# A minibinder against a Microbacterium SRPBCC protein

The target is an SRPBCC domain-containing protein from an unclassified Microbacterium, possibly just one domain of it.

Target sequence: MADNVARADIDVEASPEKVWDIITTHASDVNFGAAVESDWTPGSPIVWRGEWNGKSFEDRGEIIEVERPRRLVLTHYSPMSGAEDTPENRHRLTYELSERDSGTHIEFTQDGNASESARAESEKNWRQHLAAVKEQAES

Starting binder sequence: MTREEVLEELRRMAKELGVSDKLYEEFARSVEQQFDEGGVKNDDEARRLLEKLRYLLNRIFPPR

Computed backbone of the complex, before any changes:
């Protein structure tokens, strides 16, 4: 199989609009303080800038689809991966938000994991990310 | 969580994700430094460090 897709979901007791703003406008709060820069317009870039122990990183991608507050699709690439920055080597990230009786359901996917074990490990990361979104939205 | 538990989980994540030994060692040295400098004082801070490591390994160094 060429792509191993990581999947995560969570229920959040907040409106889809609030959840959307946490994922976009306030994305730094759920990315360990990394700066997240984008117009949130299809075709425009997105950049993540942060640091670990004094060393900086800068990842980049493209906004593909924006249907506030229901659907966000973007790509992600890290120069530290060692792969060339080509469309085939970017991960595609998808958030889908749907209304539930008590708030919002988030479904998230990331493609392009190199193996089943990487996919499974990546799923743990995305569950952690969605939990951070939930915590922020419900606080 | 102890220093050893954080380092064991870091090693496991790096293996499953296919992170190079060189990058793993760089993260491991940073973990050791944070414990040595007293920046990790309790279990909650250790869990937070591990969460950041998971984030970093999965977002900055995604597997191919």
């Amino acid at each position: 199989m060429a792509d191993n897709v990581a999947r995560a979901d969570i229920d959040v007791e907040a409106s889809p609009e609030k959840v959307w703003d946490i994922i976009t406008t306030h994305a730094s709060d759920v990315n360990f303080g990394a700066a997240v820069e984008s117009d949130w317009t299809p075709g425009s870039p997105i950049v993540w800038r942060g640091e670990w122990n004094g060393k900086s990183f800068e990842d980049r991608g493209e906004i593909i689809e924006v249907e506030r507050p229901r659907r966000l699709v973007l790509t992600h690439y890290s120069p530290m991966s060692g792969a060339e920055d080509t469309p085939e080597n970017r991960h595609r990230l998808t958030y889908e938000l749907s209304e539930r009786d008590s708030g919002t359901h988030i479904e998230f996917t990331q493609d392009g994991n190199a193996s089943e074990s990487a996919r499974a490990e990546s799923e743990k990361n995305w569950r952690q990310h969605l939990a951070a979104v939930k915590e922020q939205a419900e606080s | 969580m102890t220093r050893e538990e954080v380092l064991e989980e870091l090693r496991r994540m790096a293996k499953e994700l296919g992170v190079s030994d060189k990058l793993y060692e760089e993260f491991a040295r940073s973990v050791e430094q944070q414990f040595d400098e007293g920046g990790v004082k309790n279990d909650d801070e250790a869990r937070r460090l591990l969460e950041k490591l998971r984030y970093l390994l999965n977002r900055i160094f995604p597997p191919r």

The 64-residue binder has three helices and a C-terminal loop. Helix 1 meets the target helix carrying S117, A118 and E121, and helix 2 lies against target W52, N53 and K55. Helix 3 runs past target F32, W52 and Q128 toward W48 and H76, and the loop sits near target M80 and H91.

All structures and binding effects here are computed, not measured, and may be mistaken. Each mutant is built on and compared with the reference, the best design so far.

## Helices 3 and 1

R48K+K52G+R59N changes helix 3. Binder R48 grazes target F32, K52 rests on target F32 and W52, and R59 lies against target W48 and W126, with a backbone hydrogen bond to H76. The predicted binding outlook is strongly negative, and no reliable pose emerges. Glycine removes a packing side chain and may loosen the helix, while asparagine lacks arginine's reach, but their effects cannot be separated.

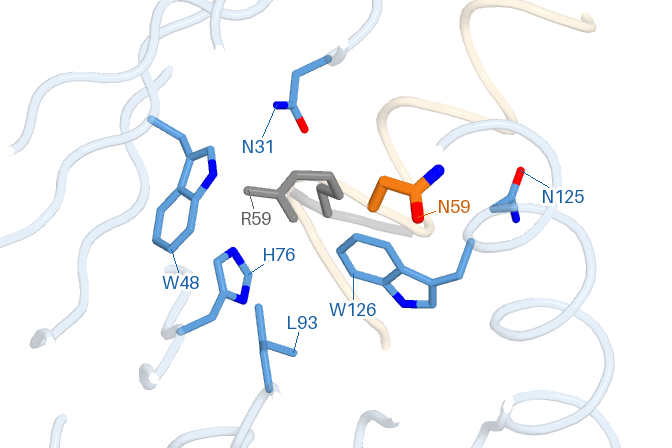
R59N with target N31, W48, H76 and W126, showing the old side chain in gray, the new one in orange and target residues in blue. Here and below, any dashes link polar atoms that lie close in one sampled model; the text follows the consensus of the predictions, so the two can differ.

E16R reverses a charge in helix 1, where the glutamate hydrogen-bonds to target S117 and A118 and leans on E121. The mutant shows reduced predicted binding. Arginine gains a salt bridge to target E121, but loses the bonds to S117 and approaches the positive K124. The new bridge apparently does not pay for placing a long cation here.

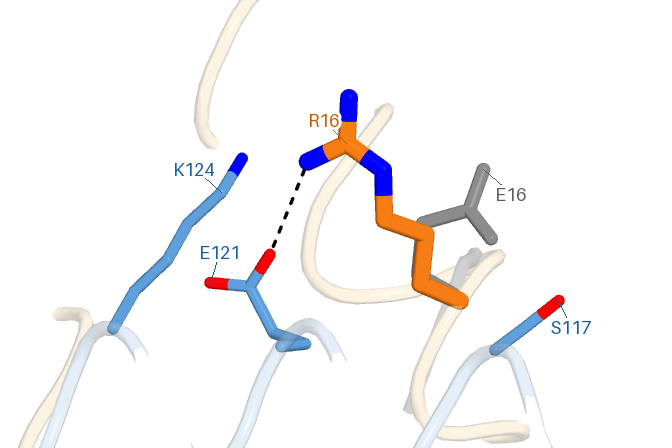
E16R with target S117, E121 and K124.

## The C-terminal loop

P63F replaces a loop proline that rests on target A118. The computed call is that binding is sharply down. Phenylalanine lies against target H91 instead, and helix 3 contacts shift, with binder K52 leaving target F32. Proline restricts the backbone, so losing it may unsettle the loop, or the ring may be too bulky.

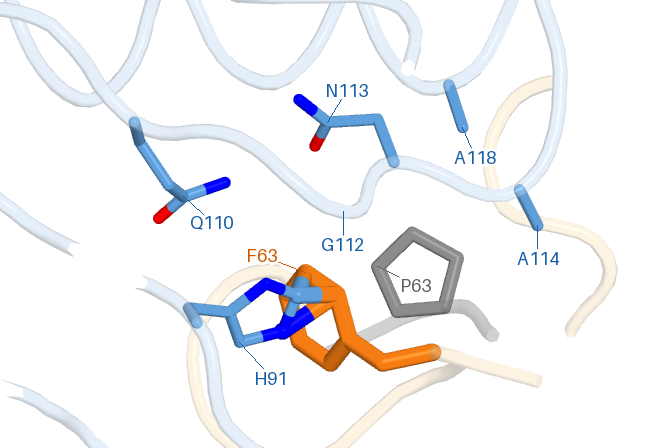
P63F with target H91, N113 and A118.

F61M changes the first loop residue, whose ring sits against target M80. In silico, affinity improves greatly, and F61M becomes the reference. Methionine only brushes target S81, H91, Q110, N113 and S122, but the loop rearranges: binder P63 moves onto target A83 and N89, and the R64 backbone bonds to target G112. A slimmer, flexible side chain probably lets the loop seat better.

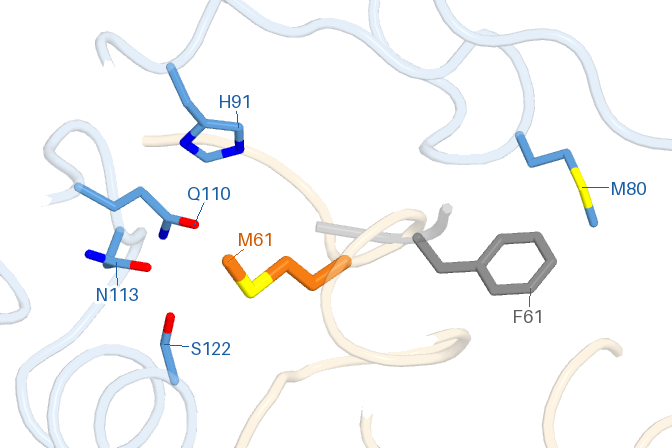
F61M with target M80, H91, Q110, N113 and S122.

## Helices 2 and 3 and the adjoining loop

L23F enlarges a helix 2 residue that just reaches target M80. With it in place, the binder is predicted to bind about as before. The ring makes fuller contact with M80, but extra hydrophobic surface here seems to be worth little.

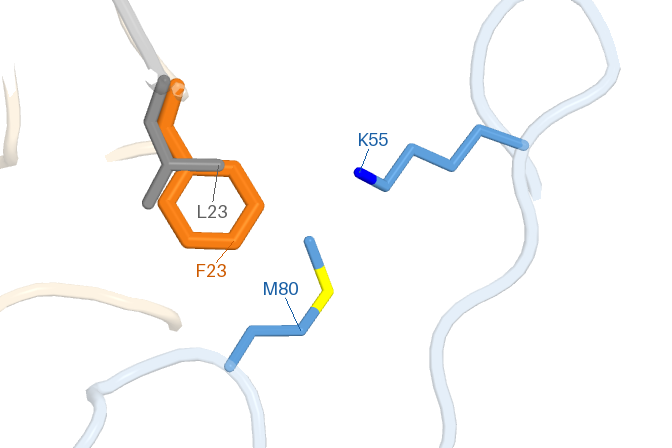
L23F with target K55 and M80.

S30N+L56I+R59K combines conservative mutations. Binder S30 touches target W52 and hydrogen-bonds to N53, and L56 lies against target W52 and F57. In this reference, R59 rests on target W48, hydrogen-bonds to H76 and forms a salt bridge with D59. The combination makes predicted binding much weaker. All these contacts survive, so they do not explain the drop, although binder K52 loses target F32 and R64 loses target G112. Isoleucine's branching near the backbone or lysine's smaller charged group could matter, but neither is tested alone.

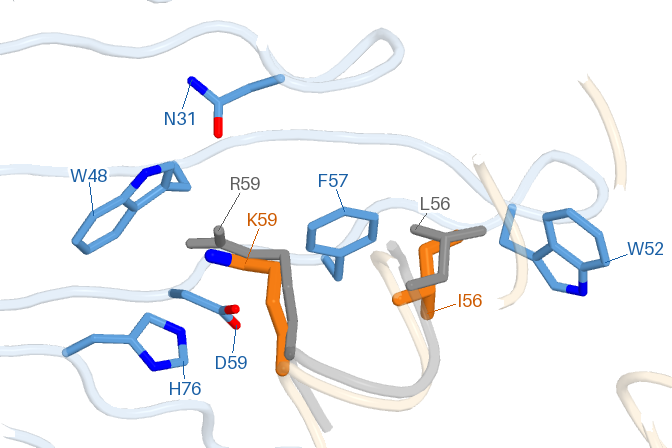
R59K and L56I with target W48, W52, F57, D59 and H76.

P62E puts a charge in the loop, where the proline lightly touches target S81 and A114. The modelled binding outlook is negative. Glutamate keeps only a faint contact with S81 and finds no charged partner. Lost backbone rigidity is a plausible cause.

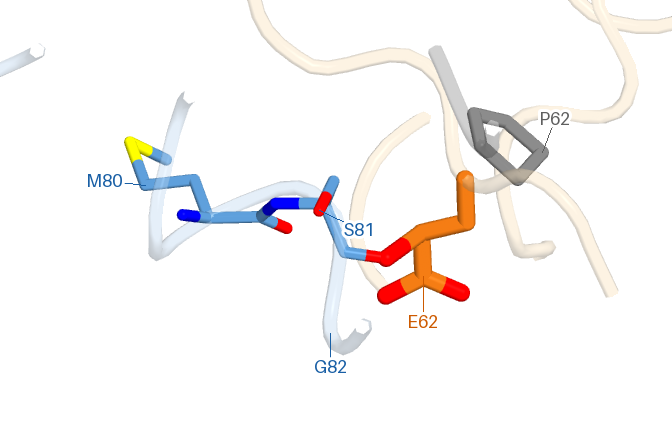
P62E with target M80, S81 and G82.

R54V+Y55M+L56F rewrites the middle of helix 3. Binder R54 lies along target K124 and N125 and hydrogen-bonds to Q128. Y55 touches target F32 and bonds to N31, while L56 meets target W52 and F57. The mutant shows greatly reduced predicted binding and cannot be placed with confidence. Valine and methionine cannot supply the former side-chain hydrogen bonds, and phenylalanine may crowd its neighbors. Any of these could contribute.

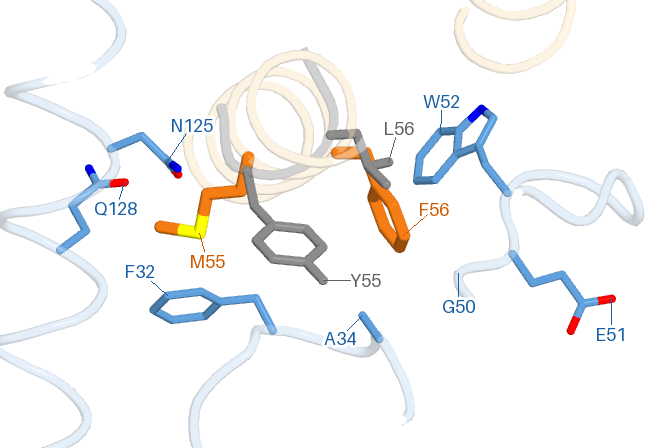
Y55M and L56F with target F32, A34, W52 and N125.

L23T swaps the leucine at the edge of target M80 for a small polar residue. The computed call is that binding is flat. Threonine has no lasting contact with the target. Since both enlarging and shrinking it change little, position 23 looks peripheral.

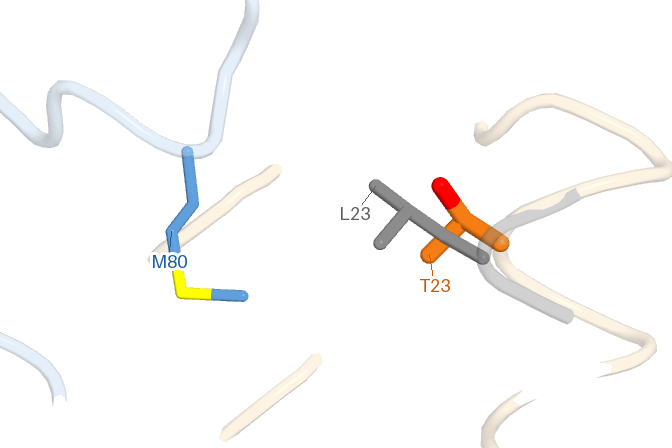
L23T with target M80.

R59H alters only the binder arginine that engages target W48, D59 and H76. In silico, affinity falls far below the reference. Histidine still touches target H76, but the hydrogen bond, the salt bridge and the W48 contact disappear. It is probably too short, and being mostly uncharged, it is a poor partner for an aspartate.

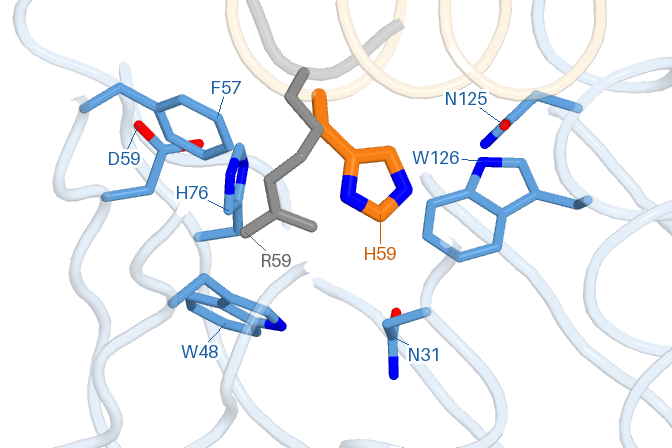
R59H with target W48, F57, D59 and H76.

## The tail and the three helices

R64K changes the binder's C-terminal residue, which holds target G112 through a backbone hydrogen bond. With lysine there, the binder is expected to bind about as tightly. K64 only skims target A114, binder P63 leaves target N89, and M61 settles against target H91 and Q110. These small gains and losses may cancel.

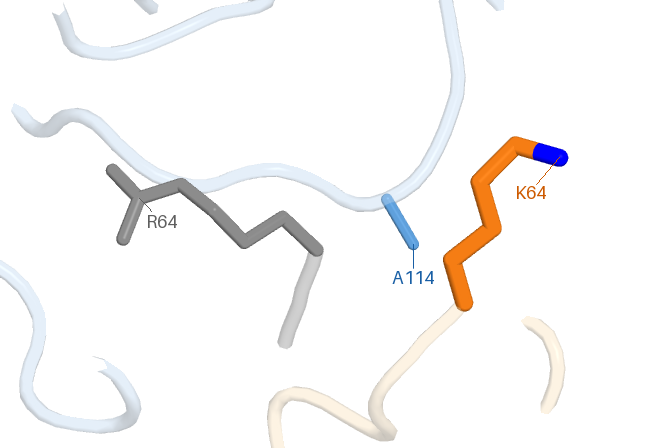
R64K with target A114, the old binder laid onto the new pose.

E26R reverses a helix 2 charge that has no persistent target contact in this reference. It makes predicted binding essentially no different. Arginine sits near the like-charged target K55, but both side chains are flexible and can probably avoid each other.

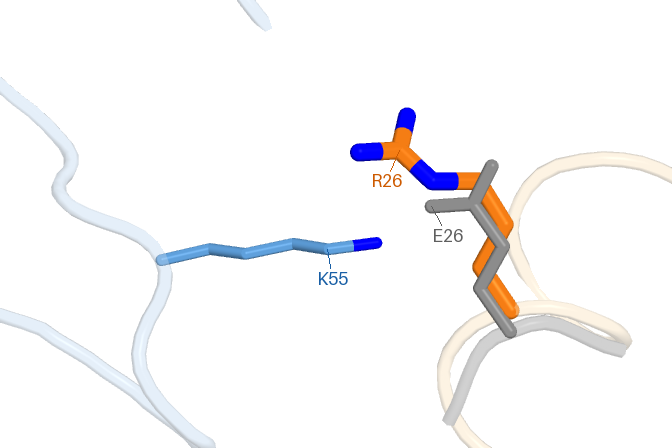
E26R with target K55.

L17F+Y55Q+R64F spans helix 1, helix 3 and the tail. Binder L17 nestles against target A118 and E121, Y55 engages target N31 and F32, and R64 bonds to the target G112 backbone. The predicted outlook is strongly negative, with no trustworthy pose. Both mutants that remove Y55 lose their pose, which suggests that its ring and hydroxyl matter. Both carry other mutations, however, and here F17 could also crowd target A118.

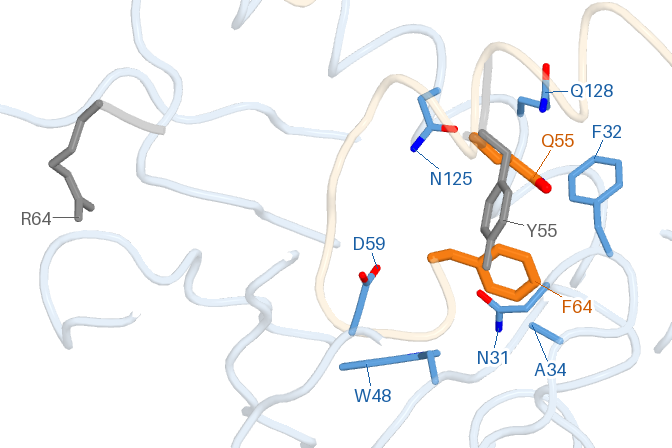
R64F and Y55Q with target N31, F32, A34 and Q128, the mutant laid onto the earlier design's pose.

E16D+S30G+M61Q shortens two side chains and makes another polar. Binder E16 touches target E121 and shares a backbone bond with A118, S30 contacts target W52 and N53, and M61 sits loosely among target H91, N113 and S122. The mutant shows improved predicted binding and becomes the reference.

Q61 now lies against target H91 and hydrogen-bonds to N113 and S122, so its amide seems suited to this polar patch. G30 gives up the bond to target N53, while neighboring binder V31 reaches target W52. D16 keeps the backbone bond and touches target S117, though it sits near the negative E121. No single mutation can be credited with the gain.

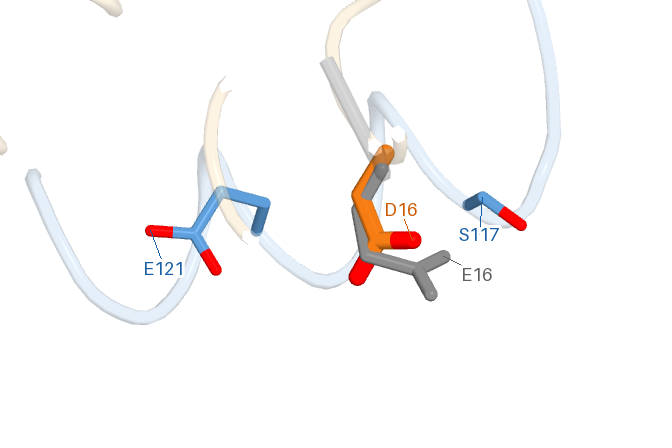
E16D with target S117 and E121.

## Around target D59, G112, M80 and K55

R59M puts a long neutral side chain in place of the binder arginine that meets target W48, D59 and H76. The computed call is that binding is down. Methionine preserves the packing with W48 and H76 but loses the salt bridge and hydrogen bond. Taken with R59H, this suggests that both reach and polar contacts count.

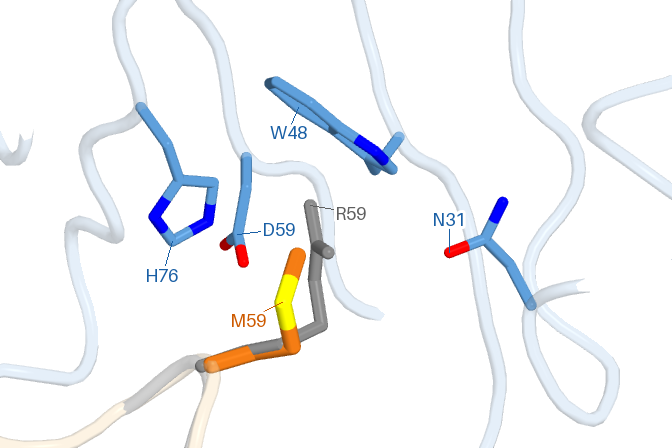
R59M with target W48, D59 and H76.

R64G removes the side chain of the binder residue bonded to target G112. In silico, affinity is on par with the reference. The bond persists, as it needs only backbone atoms, although binder Q33 loses a hydrogen bond to target N53. The arginine side chain appears dispensable.

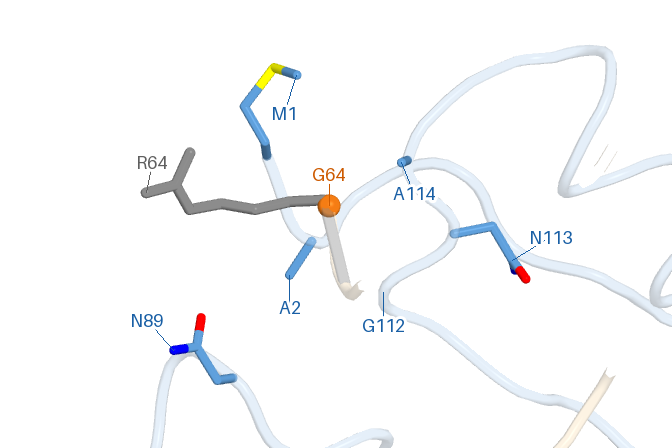
R64G with target N89, G112, N113 and A114.

R12A+L23R+E51R changes a residue in each helix. Binder R12 forms a salt bridge with target E121 near K124, L23 grazes target M80, and E51 lies against target F32 and Q128, with a backbone bond to the latter. With these mutations, the binder is predicted to bind much as before.

A12 drops out of the interface, R23 hydrogen-bonds to the target M80 backbone, and R51 keeps the glutamate's contacts despite its opposite charge. Elsewhere, binder R64 gains a salt bridge to target D111, while R54 loses its bond to target Q128. The positions may be tolerant, or the effects may offset each other.

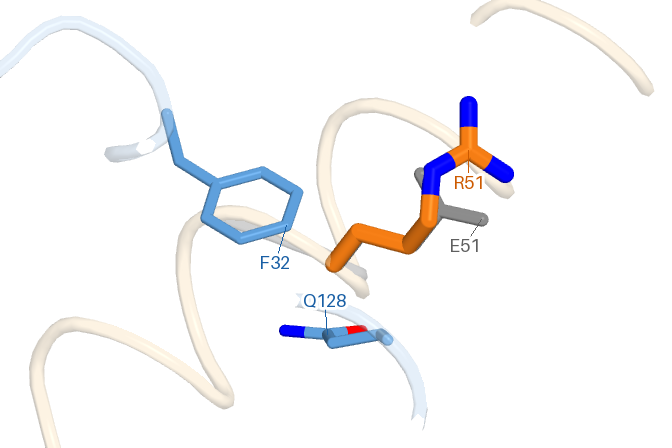
E51R with target F32 and Q128.

E26F replaces a binder glutamate that, in this reference, forms a salt bridge with target K55. It makes modelled binding no stronger or weaker. The ring lies against target W52, K55 and M80, so added packing may compensate for the bridge. As with E26R, the position seems undemanding.

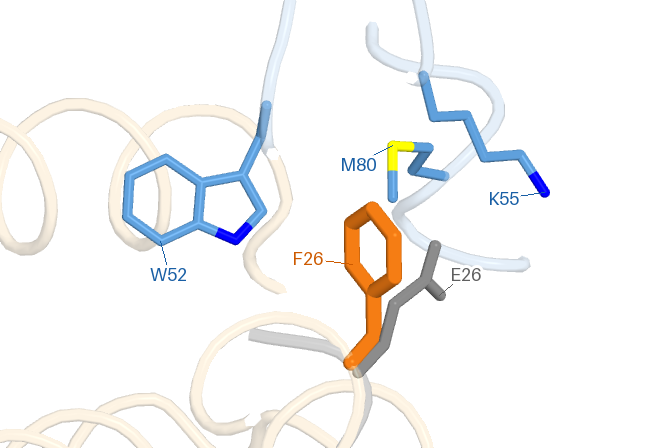
E26F with target W52, K55 and M80.

## What the target wants

The best design overall comes from F61M followed by E16D+S30G+M61Q, so it differs from the start by E16D+S30G+F61Q. Its interface is modelled with confidence, and its predicted binding is far better than the starting design's.

Final binder sequence: MTREEVLEELRRMAKDLGVSDKLYEEFARGVEQQFDEGGVKNDDEARRLLEKLRYLLNRIQPPR

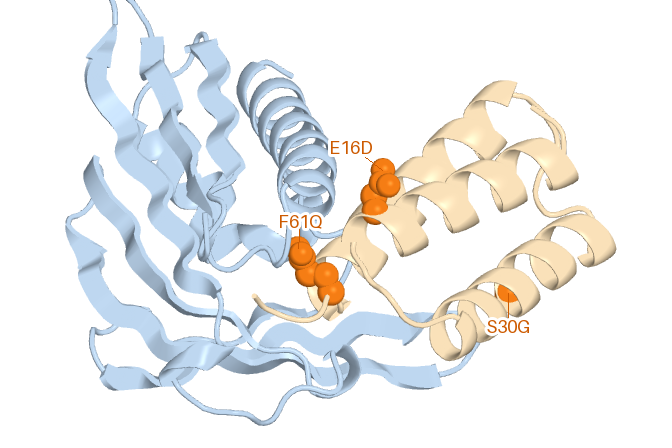
The final complex, with the target in pale blue, the binder in pale orange and side chains that differ from the start as orange spheres.

The predictions favor an interface built on helix 3 and the loop after it. Binder position 59 is best served by arginine, which spans target W48, H76 and D59. Position 61 prefers a flexible side chain to phenylalanine, and glutamine can hydrogen-bond to target N113 and S122. Prolines are favored at 62 and 63, probably to hold the loop's shape.

Binder R54, Y55, L56 and L17 are worth keeping, although they are only changed in combinations. The same caution applies to the small glycine at 30 and the aspartate at 16. Binder F27, V31, L49, L53 and L56 form a hydrophobic surround for target W52, though most of it is untested.

Positions 23 and 26 accept varied side chains, and 64 tolerates lysine or glycine, without predicted gain. The predictions advise against arginine at 16, shortening or neutralizing R59, replacing the loop prolines, and changing several helix 3 contacts at once.